The target is a rhodanese-like protein from Methanobacteriales.

Target sequence: MSTIKNITPIEALKLMENEDFIILDVRAPWEFAEGHIKNAENLDFTDPDFSENLEKFDKNKKYIVYCKTGRRGGLALKAMKEAGFTEVYNLIGGYVGWNVE

Starting binder: QSEEYIIREVLLDLLFDYDYIDDDFFESLARYVIEKLGLDEEDKEKAKNIIKEAVKSLKENDDDDEEVIKILMKKLKELKKKQ

The two are predicted to dock like this:
């Protein structure tokens, strides 16, 4: 059984209040270097080795993935579901929509 | 950056790249818009329909994408001002 879902920033914050999530930034390394969500790990979705690198992550942990606006994150969601990940949420609005104030 | 600018960037990117379209997709966008613009939850269905209309315009005709988004944002902001 898996949970694959789009979530808003407030929904993400509520989820994180109760449980530990790995925050996965699927943008390019240069985007990550310019700014990212605190404690995020970078795994570039467009990297040819994305699927191989994804296998290094624990599939039984919980993930919030994001990109710039949500498109790449949605594709990453699908790839992670197919790879056997059990709980993955895509942040609608990505980093641009994340209220980092 | 204003909430309008952020919503505009998000919608343009998501709407152009998605071969849509089920109701759950529009539901997710409506929830996001409600959150970002501070709209009432009771207006969620109206917001969803406004977004659906904009997506239809972007996909079906020759309208300027910036003009469609401008009209979309105007309609969404009018929901907030009603009450």
């Amino acid at each position: 059984m898996s949970t694959i879902k789009n979530i808003t920033p407030i929904e993400a914050l509520k989820l994180m209040e109760n449980e530990d999530f790995i925050i996965l930034d699927v943008r390019a390394p240069w985007e990550f270097a310019e700014g990212h969500i605190k404690n995020a790990e970078n795994l570039d979705f467009t990297d040819p080795d994305f699927s191989e690198n994804l296998e290094k992550f624990d599939k039984n942990k919980k993930y919030i993935v994001y990109c710039k606006t949500g498109r790449r994150g949605g594709l990453a969601l699908k790839a992670m579901k197919e790879a056997g990940f059990t709980e993955v949420y895509n942040l609608i609005g990505g980093y641009v929509g994340w209220n980092v104030e | 950056q204003s909430e309008e600018y952020i919503i505009r960037e998000v919608l343009l990117d998501l709407l152009f790249d998605y071969d849509y379209i089920d109701d759950d997709f529009f539901e997710s966008l409506a929830r996001y818009v409600i959150e970002k613009l501070g709209l009432d939850e009771e207006d969620k269905e109206k917001a969803k329909n406004i977004i659906k209309e904009a997506v239809k315009s972007l996909k079906e005709n020759d309208d300027d994408d910036e003009e469609v988004i401008k009209i979309l944002m105007k309609k969404l902001k009018e929901l907030k001002k009603k009450q």

All structures and outcomes here are computed predictions, not experimental measurements.

Step 1. After S28F+Y32N+E35L+K36E, how well does this binder bind?

Result: Probably much less well than the starting design, which remains the current lead. The variant cannot be placed reliably. In the binder's second helix, Tyr32 had rested against target Pro9, Ile92 and Gly93, while Glu35 hydrogen-bonded to target Thr8 and the Ile10 backbone. Asparagine covers less surface, and leucine's side chain cannot hydrogen-bond. Either could matter, as could crowding at position 28 or losing Lys36's bond to the target Gly97 backbone.

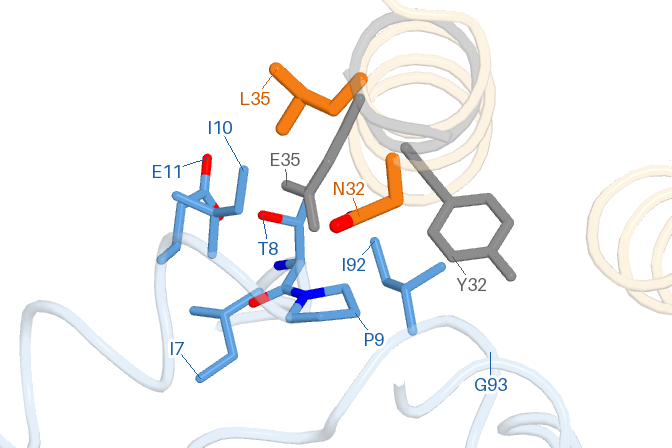
Y32N and E35L, overlaid on the earlier pose near target Thr8, Pro9, Ile10 and Ile92, with old side chains gray, new ones orange and target residues blue. The close-ups each come from a single predicted structure, whose polar contacts are dashed; the description keeps to bonds found in a majority of the models.

Step 2. What's the verdict on Y18E+E35R?

Result: Very unfavourable, with far weaker predicted binding and no dependable pose. The binder's loop residue Tyr18 had no lasting target contact, so suspicion falls on Glu35. Its carboxylate accepted hydrogen bonds near the start of a target helix, a role that positively charged arginine is ill suited to fill.

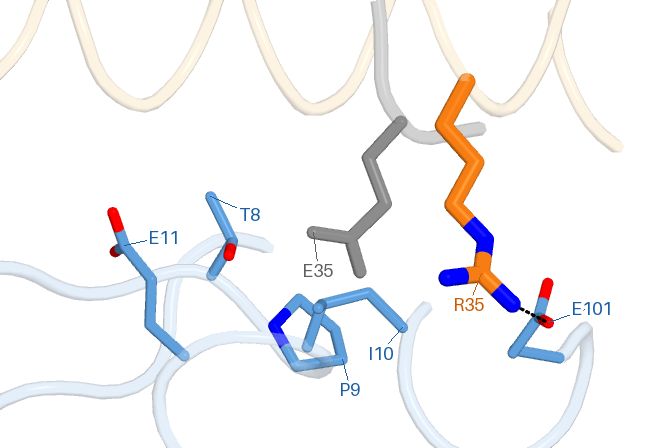
E35R beside target Thr8, Pro9, Ile10 and Glu11.

Step 3. Would L14N+K36L make a stronger or a weaker candidate?

Result: Neither; it seems equivalent, and the current lead stays. Leu14, in the binder's first helix, lay against target Gly70, whereas asparagine only brushes Thr69 and Arg71. Leu36 gives up the bond to the target Gly97 backbone, but binder Tyr32 now makes one, which may compensate.

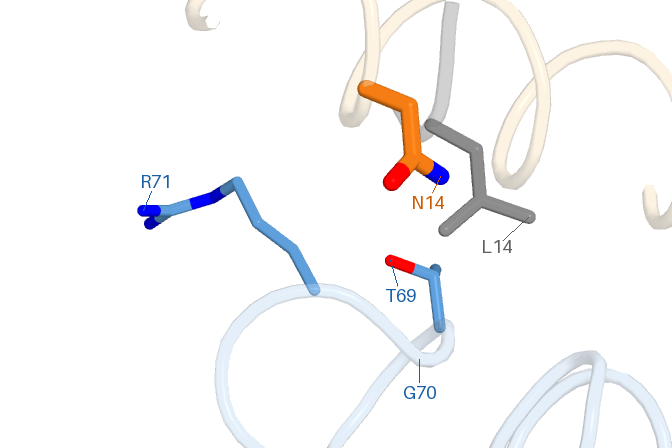
L14N beside target Thr69, Gly70 and Arg71.

Step 4. After E9I+V10L+Y18K+Y32L, how well does the binder bind?

Result: Probably less well, with no trustworthy placement. Leucine replaces the binder's broad Tyr32 ring over target Pro9 and Ile92, and also enlarges Val10, which sat against target Gly93. Either could spoil the fit. Binder Glu9 and Tyr18 had little or no target contact to lose.

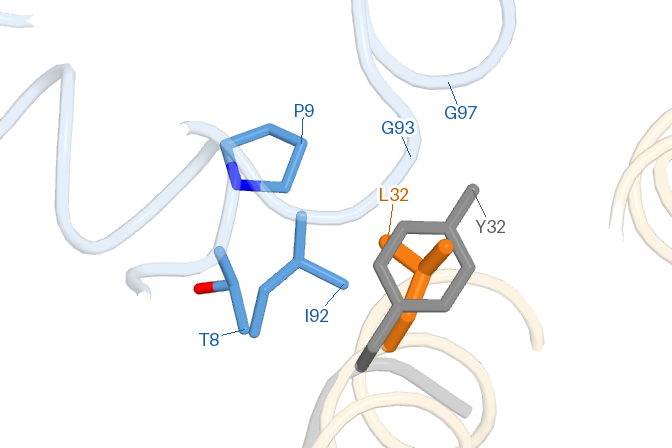
Y32L near target Pro9, Ile92 and Gly93.

Step 5. What's the verdict on S28A+Y32F?

Result: Very favourable: predicted binding improves greatly, and this becomes the current lead. Binder Ala28 settles against target Asn6 and Ile92, which serine only grazed. Phe32 keeps tyrosine's contacts and adds target Gly97, while binder Asp24 now meets target Lys5 and hydrogen-bonds to Asn6. Each substitution removes a hydroxyl, plausibly letting the second helix sit more snugly on a largely nonpolar patch, but their contributions cannot be separated.

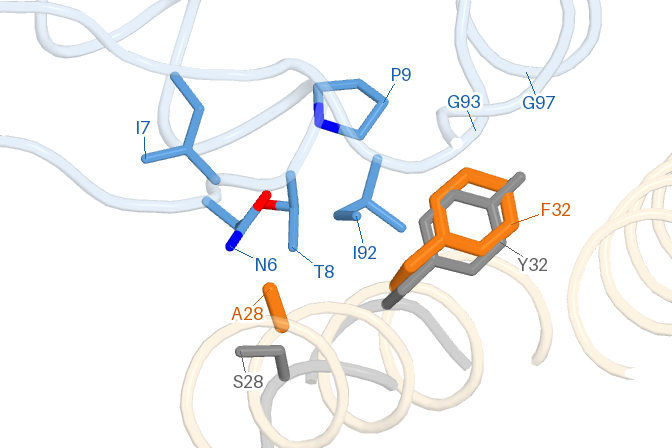
Y32F and S28A against target Asn6, Pro9, Ile92, Gly93 and Gly97.

Step 6. Would L14I+F25V make a stronger or a weaker candidate?

Result: Much weaker, it seems, and its pose is uncertain. In the current lead, Leu14 covers target Thr69, Gly70 and Arg71, and second-helix Phe25 spans target Asn6, Gly70 and Ile92. Glycine leaves room for large side chains to approach. Valine probably falls short, and isoleucine's branching near the backbone may fit differently.

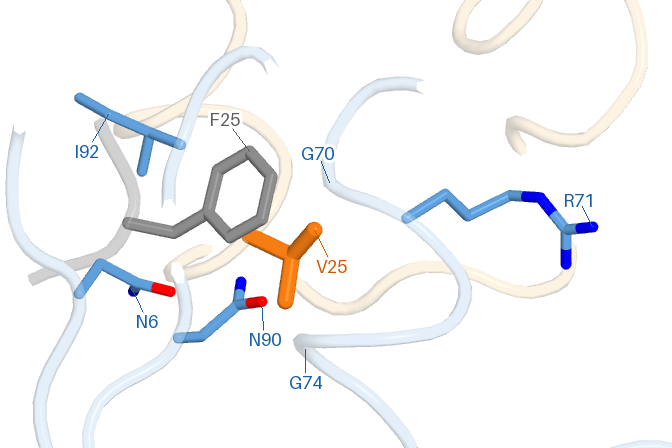
F25V near target Asn6, Gly70 and Ile92.

Step 7. After V10S+L14F+D22N+F25L, how well does the binder bind?

Result: Probably far less well. Binder Phe14 reaches target Gly70 and Ile92, but Leu25 only skims Asn6 and Ile92. Ser10 loses valine's hold on target Gly93 and Val96, and loop residue 22 loses its faint contacts. Binder Asp17 also drops its salt bridge to target Arg71. New contacts elsewhere apparently cannot offset these losses.

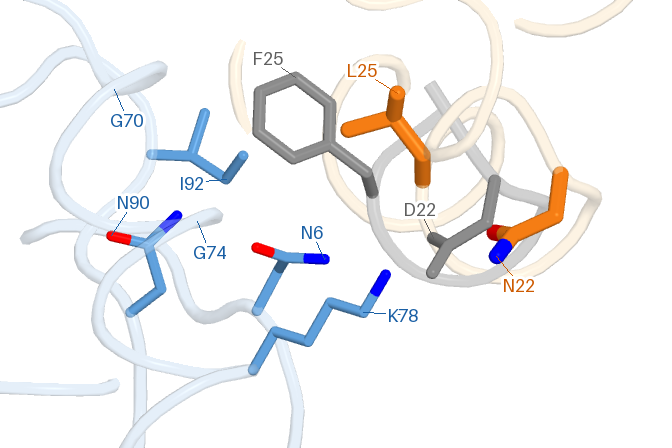
F25L and D22N near target Asn6, Lys78 and Ile92.

Step 8. What's the verdict on L14F+Y20E+D24S+F32A?

Result: Very unfavourable, with much weaker computed binding and no reliable pose. Alanine cannot cover the target surface from Pro9 to Gly97 as binder Phe32 did, and serine may not reproduce Asp24's bonds to target Asn6. With binder Leu14 and the lightly engaged Tyr20 also replaced, the blame cannot be assigned.

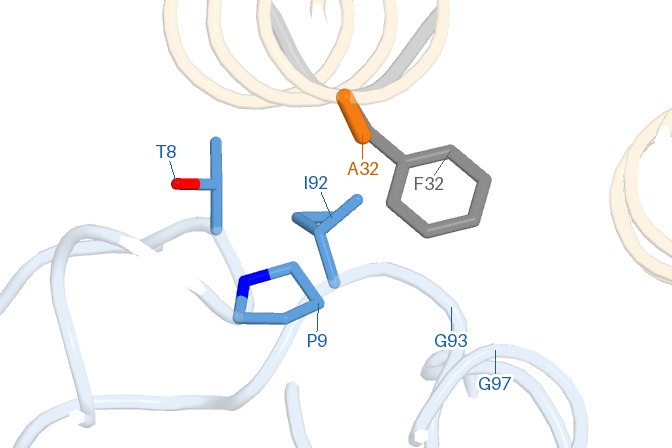
F32A facing target Pro9, Ile92, Gly93 and Gly97.

Step 9. Would I6W+D24Y make a stronger or a weaker candidate?

Result: Considerably weaker, it seems. In the binder's first helix, bulky Trp6 meets target Val100 instead of isoleucine's partner, Val96. Tyr24 abandons aspartate's contact with target Lys5 and its bonds to Asn6. Both changes may hurt, despite a new salt bridge from binder Glu9 to target Lys68.

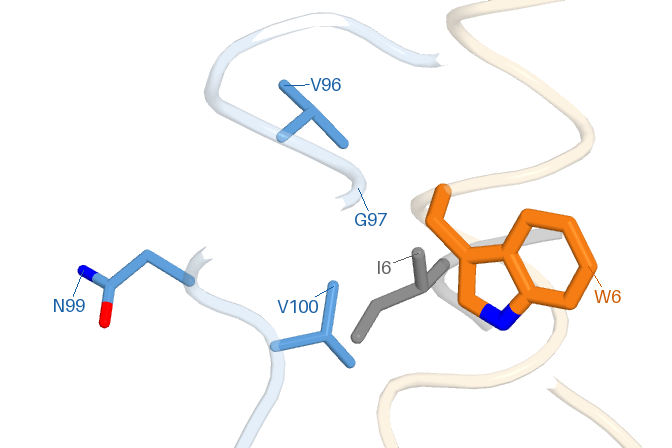
I6W near target Val96 and Val100.

Step 10. After L12K+Y20E+F25Y+I51L, how well does the binder bind?

Result: Probably less well. Binder Tyr25 keeps target Ile92 but loses Asn6 and Gly70, and neighbouring Asp24 loses its bond to the target Asn6 backbone. The extra hydroxyl may be hard to accommodate. Glu20 gives up tyrosine's faint contacts, while binder positions 12 and 51 remain off the interface.

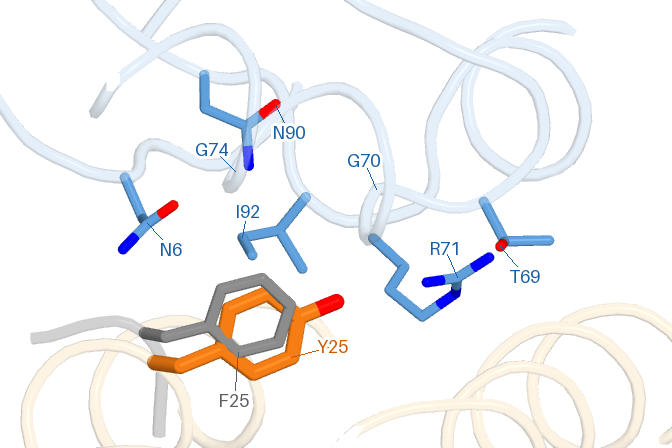
F25Y among target Asn6, Gly70 and Ile92.

Step 11. What's the verdict on L29M+K46E+K70S+K77M?

Result: Favourable: predicted binding improves, and all these substitutions enter the current lead. The contacts do not explain why. Binder Met29 touches target Ile92 more lightly than leucine did, and the other positions, in the third and fourth helices, have no lasting target contact. Removing lysines makes the binder more negative, but any benefit from that is conjecture.

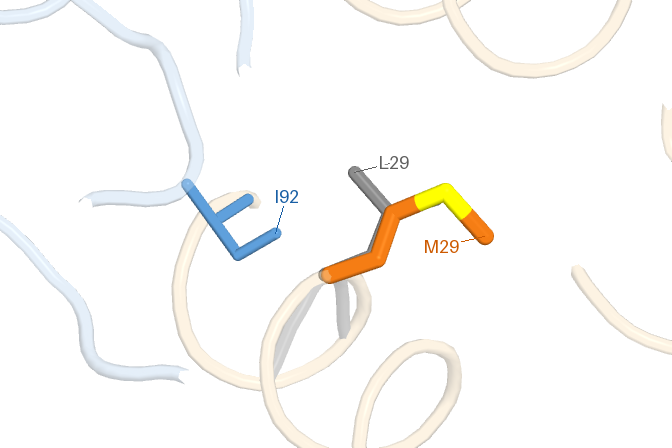
L29M beside target Ile92.

Step 12. Would E9M+Y20D+D24E+E35R make a stronger or a weaker candidate?

Result: Far weaker, it seems. Binder Met9 still meets target Val96, and Glu24 preserves aspartate's contacts. Asp20 trades tyrosine's contact with target Arg71 and Leu75 for a salt bridge to Lys78. Arg35 pairs with target Glu101, forfeiting the bonds to Thr8 and Ile10, and the binder's first helix loses contacts too. As in step 2, E35R is a suspect, though never tested alone.

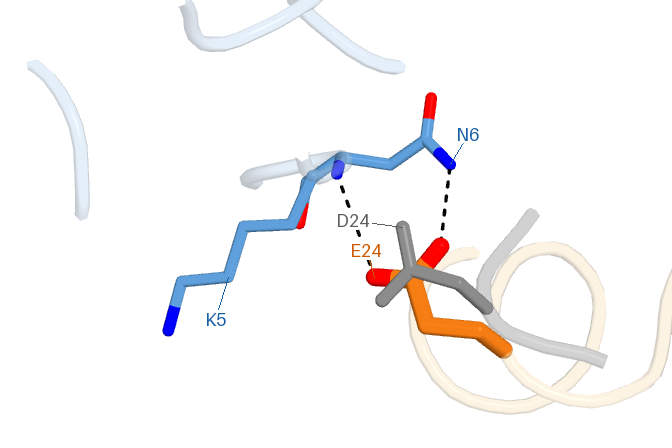
D24E beside target Lys5 and Asn6.

Step 13. After Y20N+L79V, how well does the binder bind?

Result: Probably about as well as the current lead, which stays. The binder's loop loses Tyr20's contact with target Arg71 and Leu75, and asparagine merely grazes Lys78. Position 79, in the fourth helix, is off the interface. The ring at position 20 therefore looks dispensable.

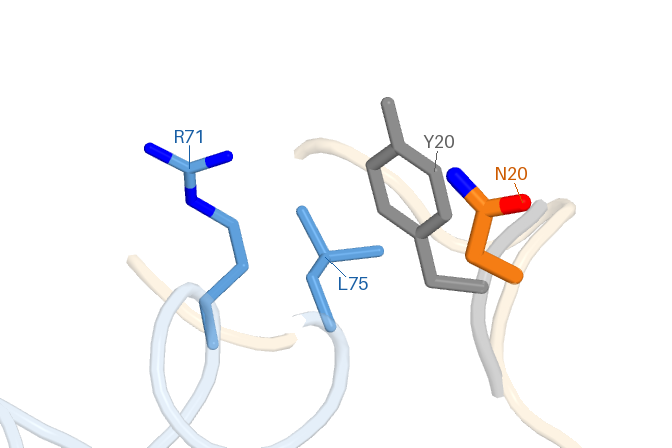
Y20N near target Arg71 and Leu75.

Step 14. What's the verdict on D17Y+D24E+R31F+E35D?

Result: Very unfavourable, with far weaker predicted binding and no credible placement. Uncharged rings cannot replace the salt bridges from binder Asp17 to target Arg71 and from binder Arg31 to target Glu11. Asp35 keeps its charge but may be too short to reach target Thr8 and Ile10. D24E is less suspect, having preserved its contacts in step 12.

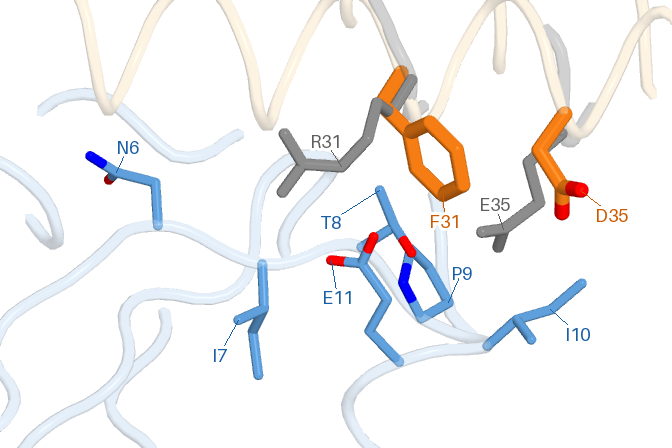
E35D and R31F, overlaid on the earlier pose near target Asn6, Thr8, Ile10 and Glu11.

Step 15. Would L14M+F25L make a stronger or a weaker candidate?

Result: Much weaker, it seems. Binder Met14 has no stable hold on the target loop from Thr69 to Arg71, and Leu25 only brushes the surface that phenylalanine covered. Binder Val10 also loses target Gly93 and Val96. Being nonpolar is apparently not enough for this pair; shape matters too.

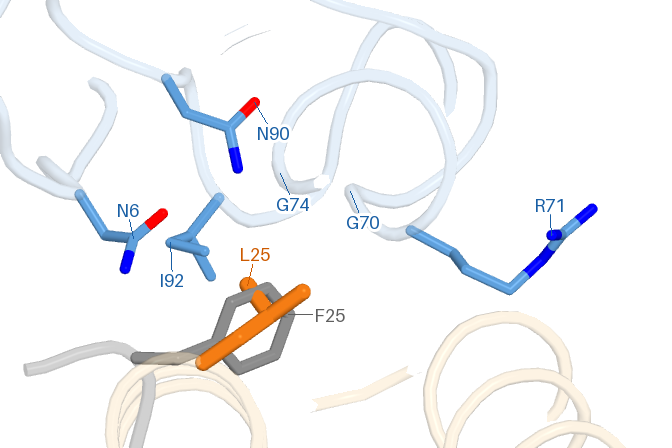
F25L near target Asn6, Gly70 and Ile92.

Step 16. After I6L+E9Y+R31H+E35L, how well does the binder bind?

Result: Probably far less well, with no convincing pose. Binder Ile6 and Glu9 both leaned on target Val96, and their replacements may fit it poorly. Shorter, mostly neutral histidine is unlikely to keep Arg31's links to target Glu11 and the Asn6 backbone, and leucine removes Glu35's hydrogen bonds.

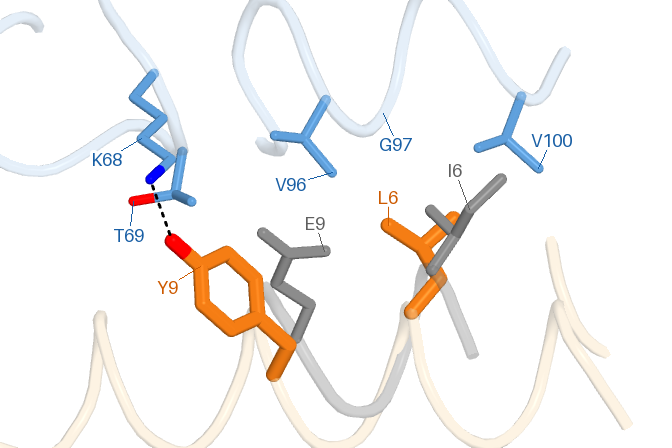
E9Y and I6L near target Thr69, Val96 and Val100.

Step 17. What's the verdict on S2I+I50L?

Result: Neutral. Predicted binding is essentially unchanged, and the current lead stays. These positions, in the binder's first and third helices, make no lasting target contact before or after.

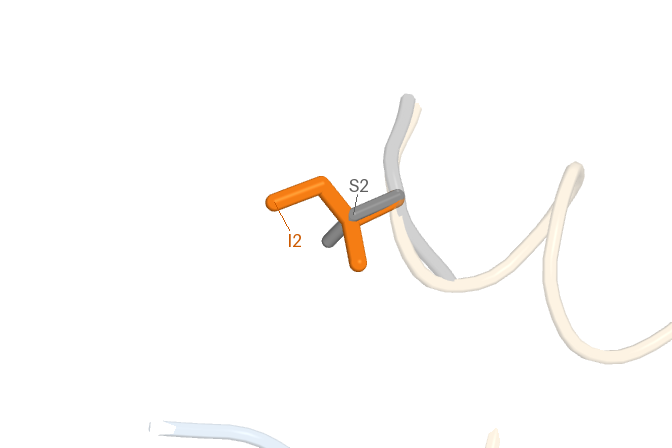
S2I, with no target residue close enough to draw.

The best design overall comes from step 11 and carries S28A+L29M+Y32F+K46E+K70S+K77M. It has a confidently modelled interface and is predicted to bind far better than the starting binder.

Final binder: QSEEYIIREVLLDLLFDYDYIDDDFFEAMARFVIEKLGLDEEDKEEAKNIIKEAVKSLKENDDDDEEVISILMKKLMELKKKQ

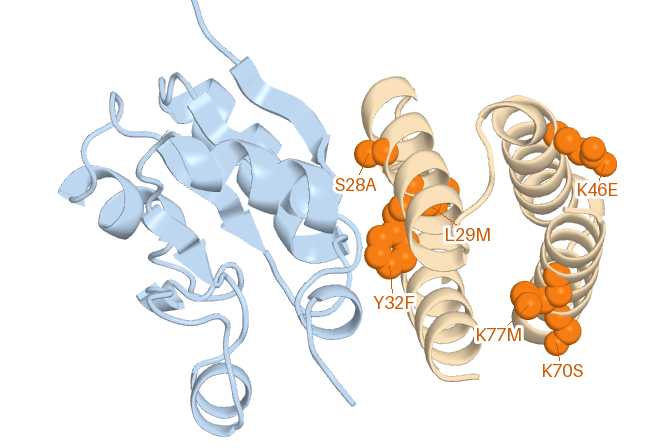
The final complex, target pale blue and binder pale orange, with side chains that differ from the start as orange spheres.

What does this target want from a binder? The predictions favour a close-fitting nonpolar centre: Phe25 over target Gly70 and Ile92, small Ala28 against Asn6, and Phe32 over Pro9, Ile92, Gly93 and Gly97. Alongside, binder Ile6 and Val10 cover target Val96, and Leu14 covers the Gly70 loop, although asparagine was tolerated there in the starting background.

Around that centre, they favour matched polar partners: binder Asp17 for target Arg71, an acid at position 24 for Lys5 and Asn6, Arg31 for Glu11 and the Asn6 backbone, and Glu35 for Thr8 and the Ile10 backbone. Binder Tyr20 and Lys36 appear more negotiable.

The changes to avoid are shrinking either phenylalanine, adding a hydroxyl at position 25, replacing Glu35 and removing the salt bridges. Because every step combines substitutions, these preferences are inferences from patterns across the variants.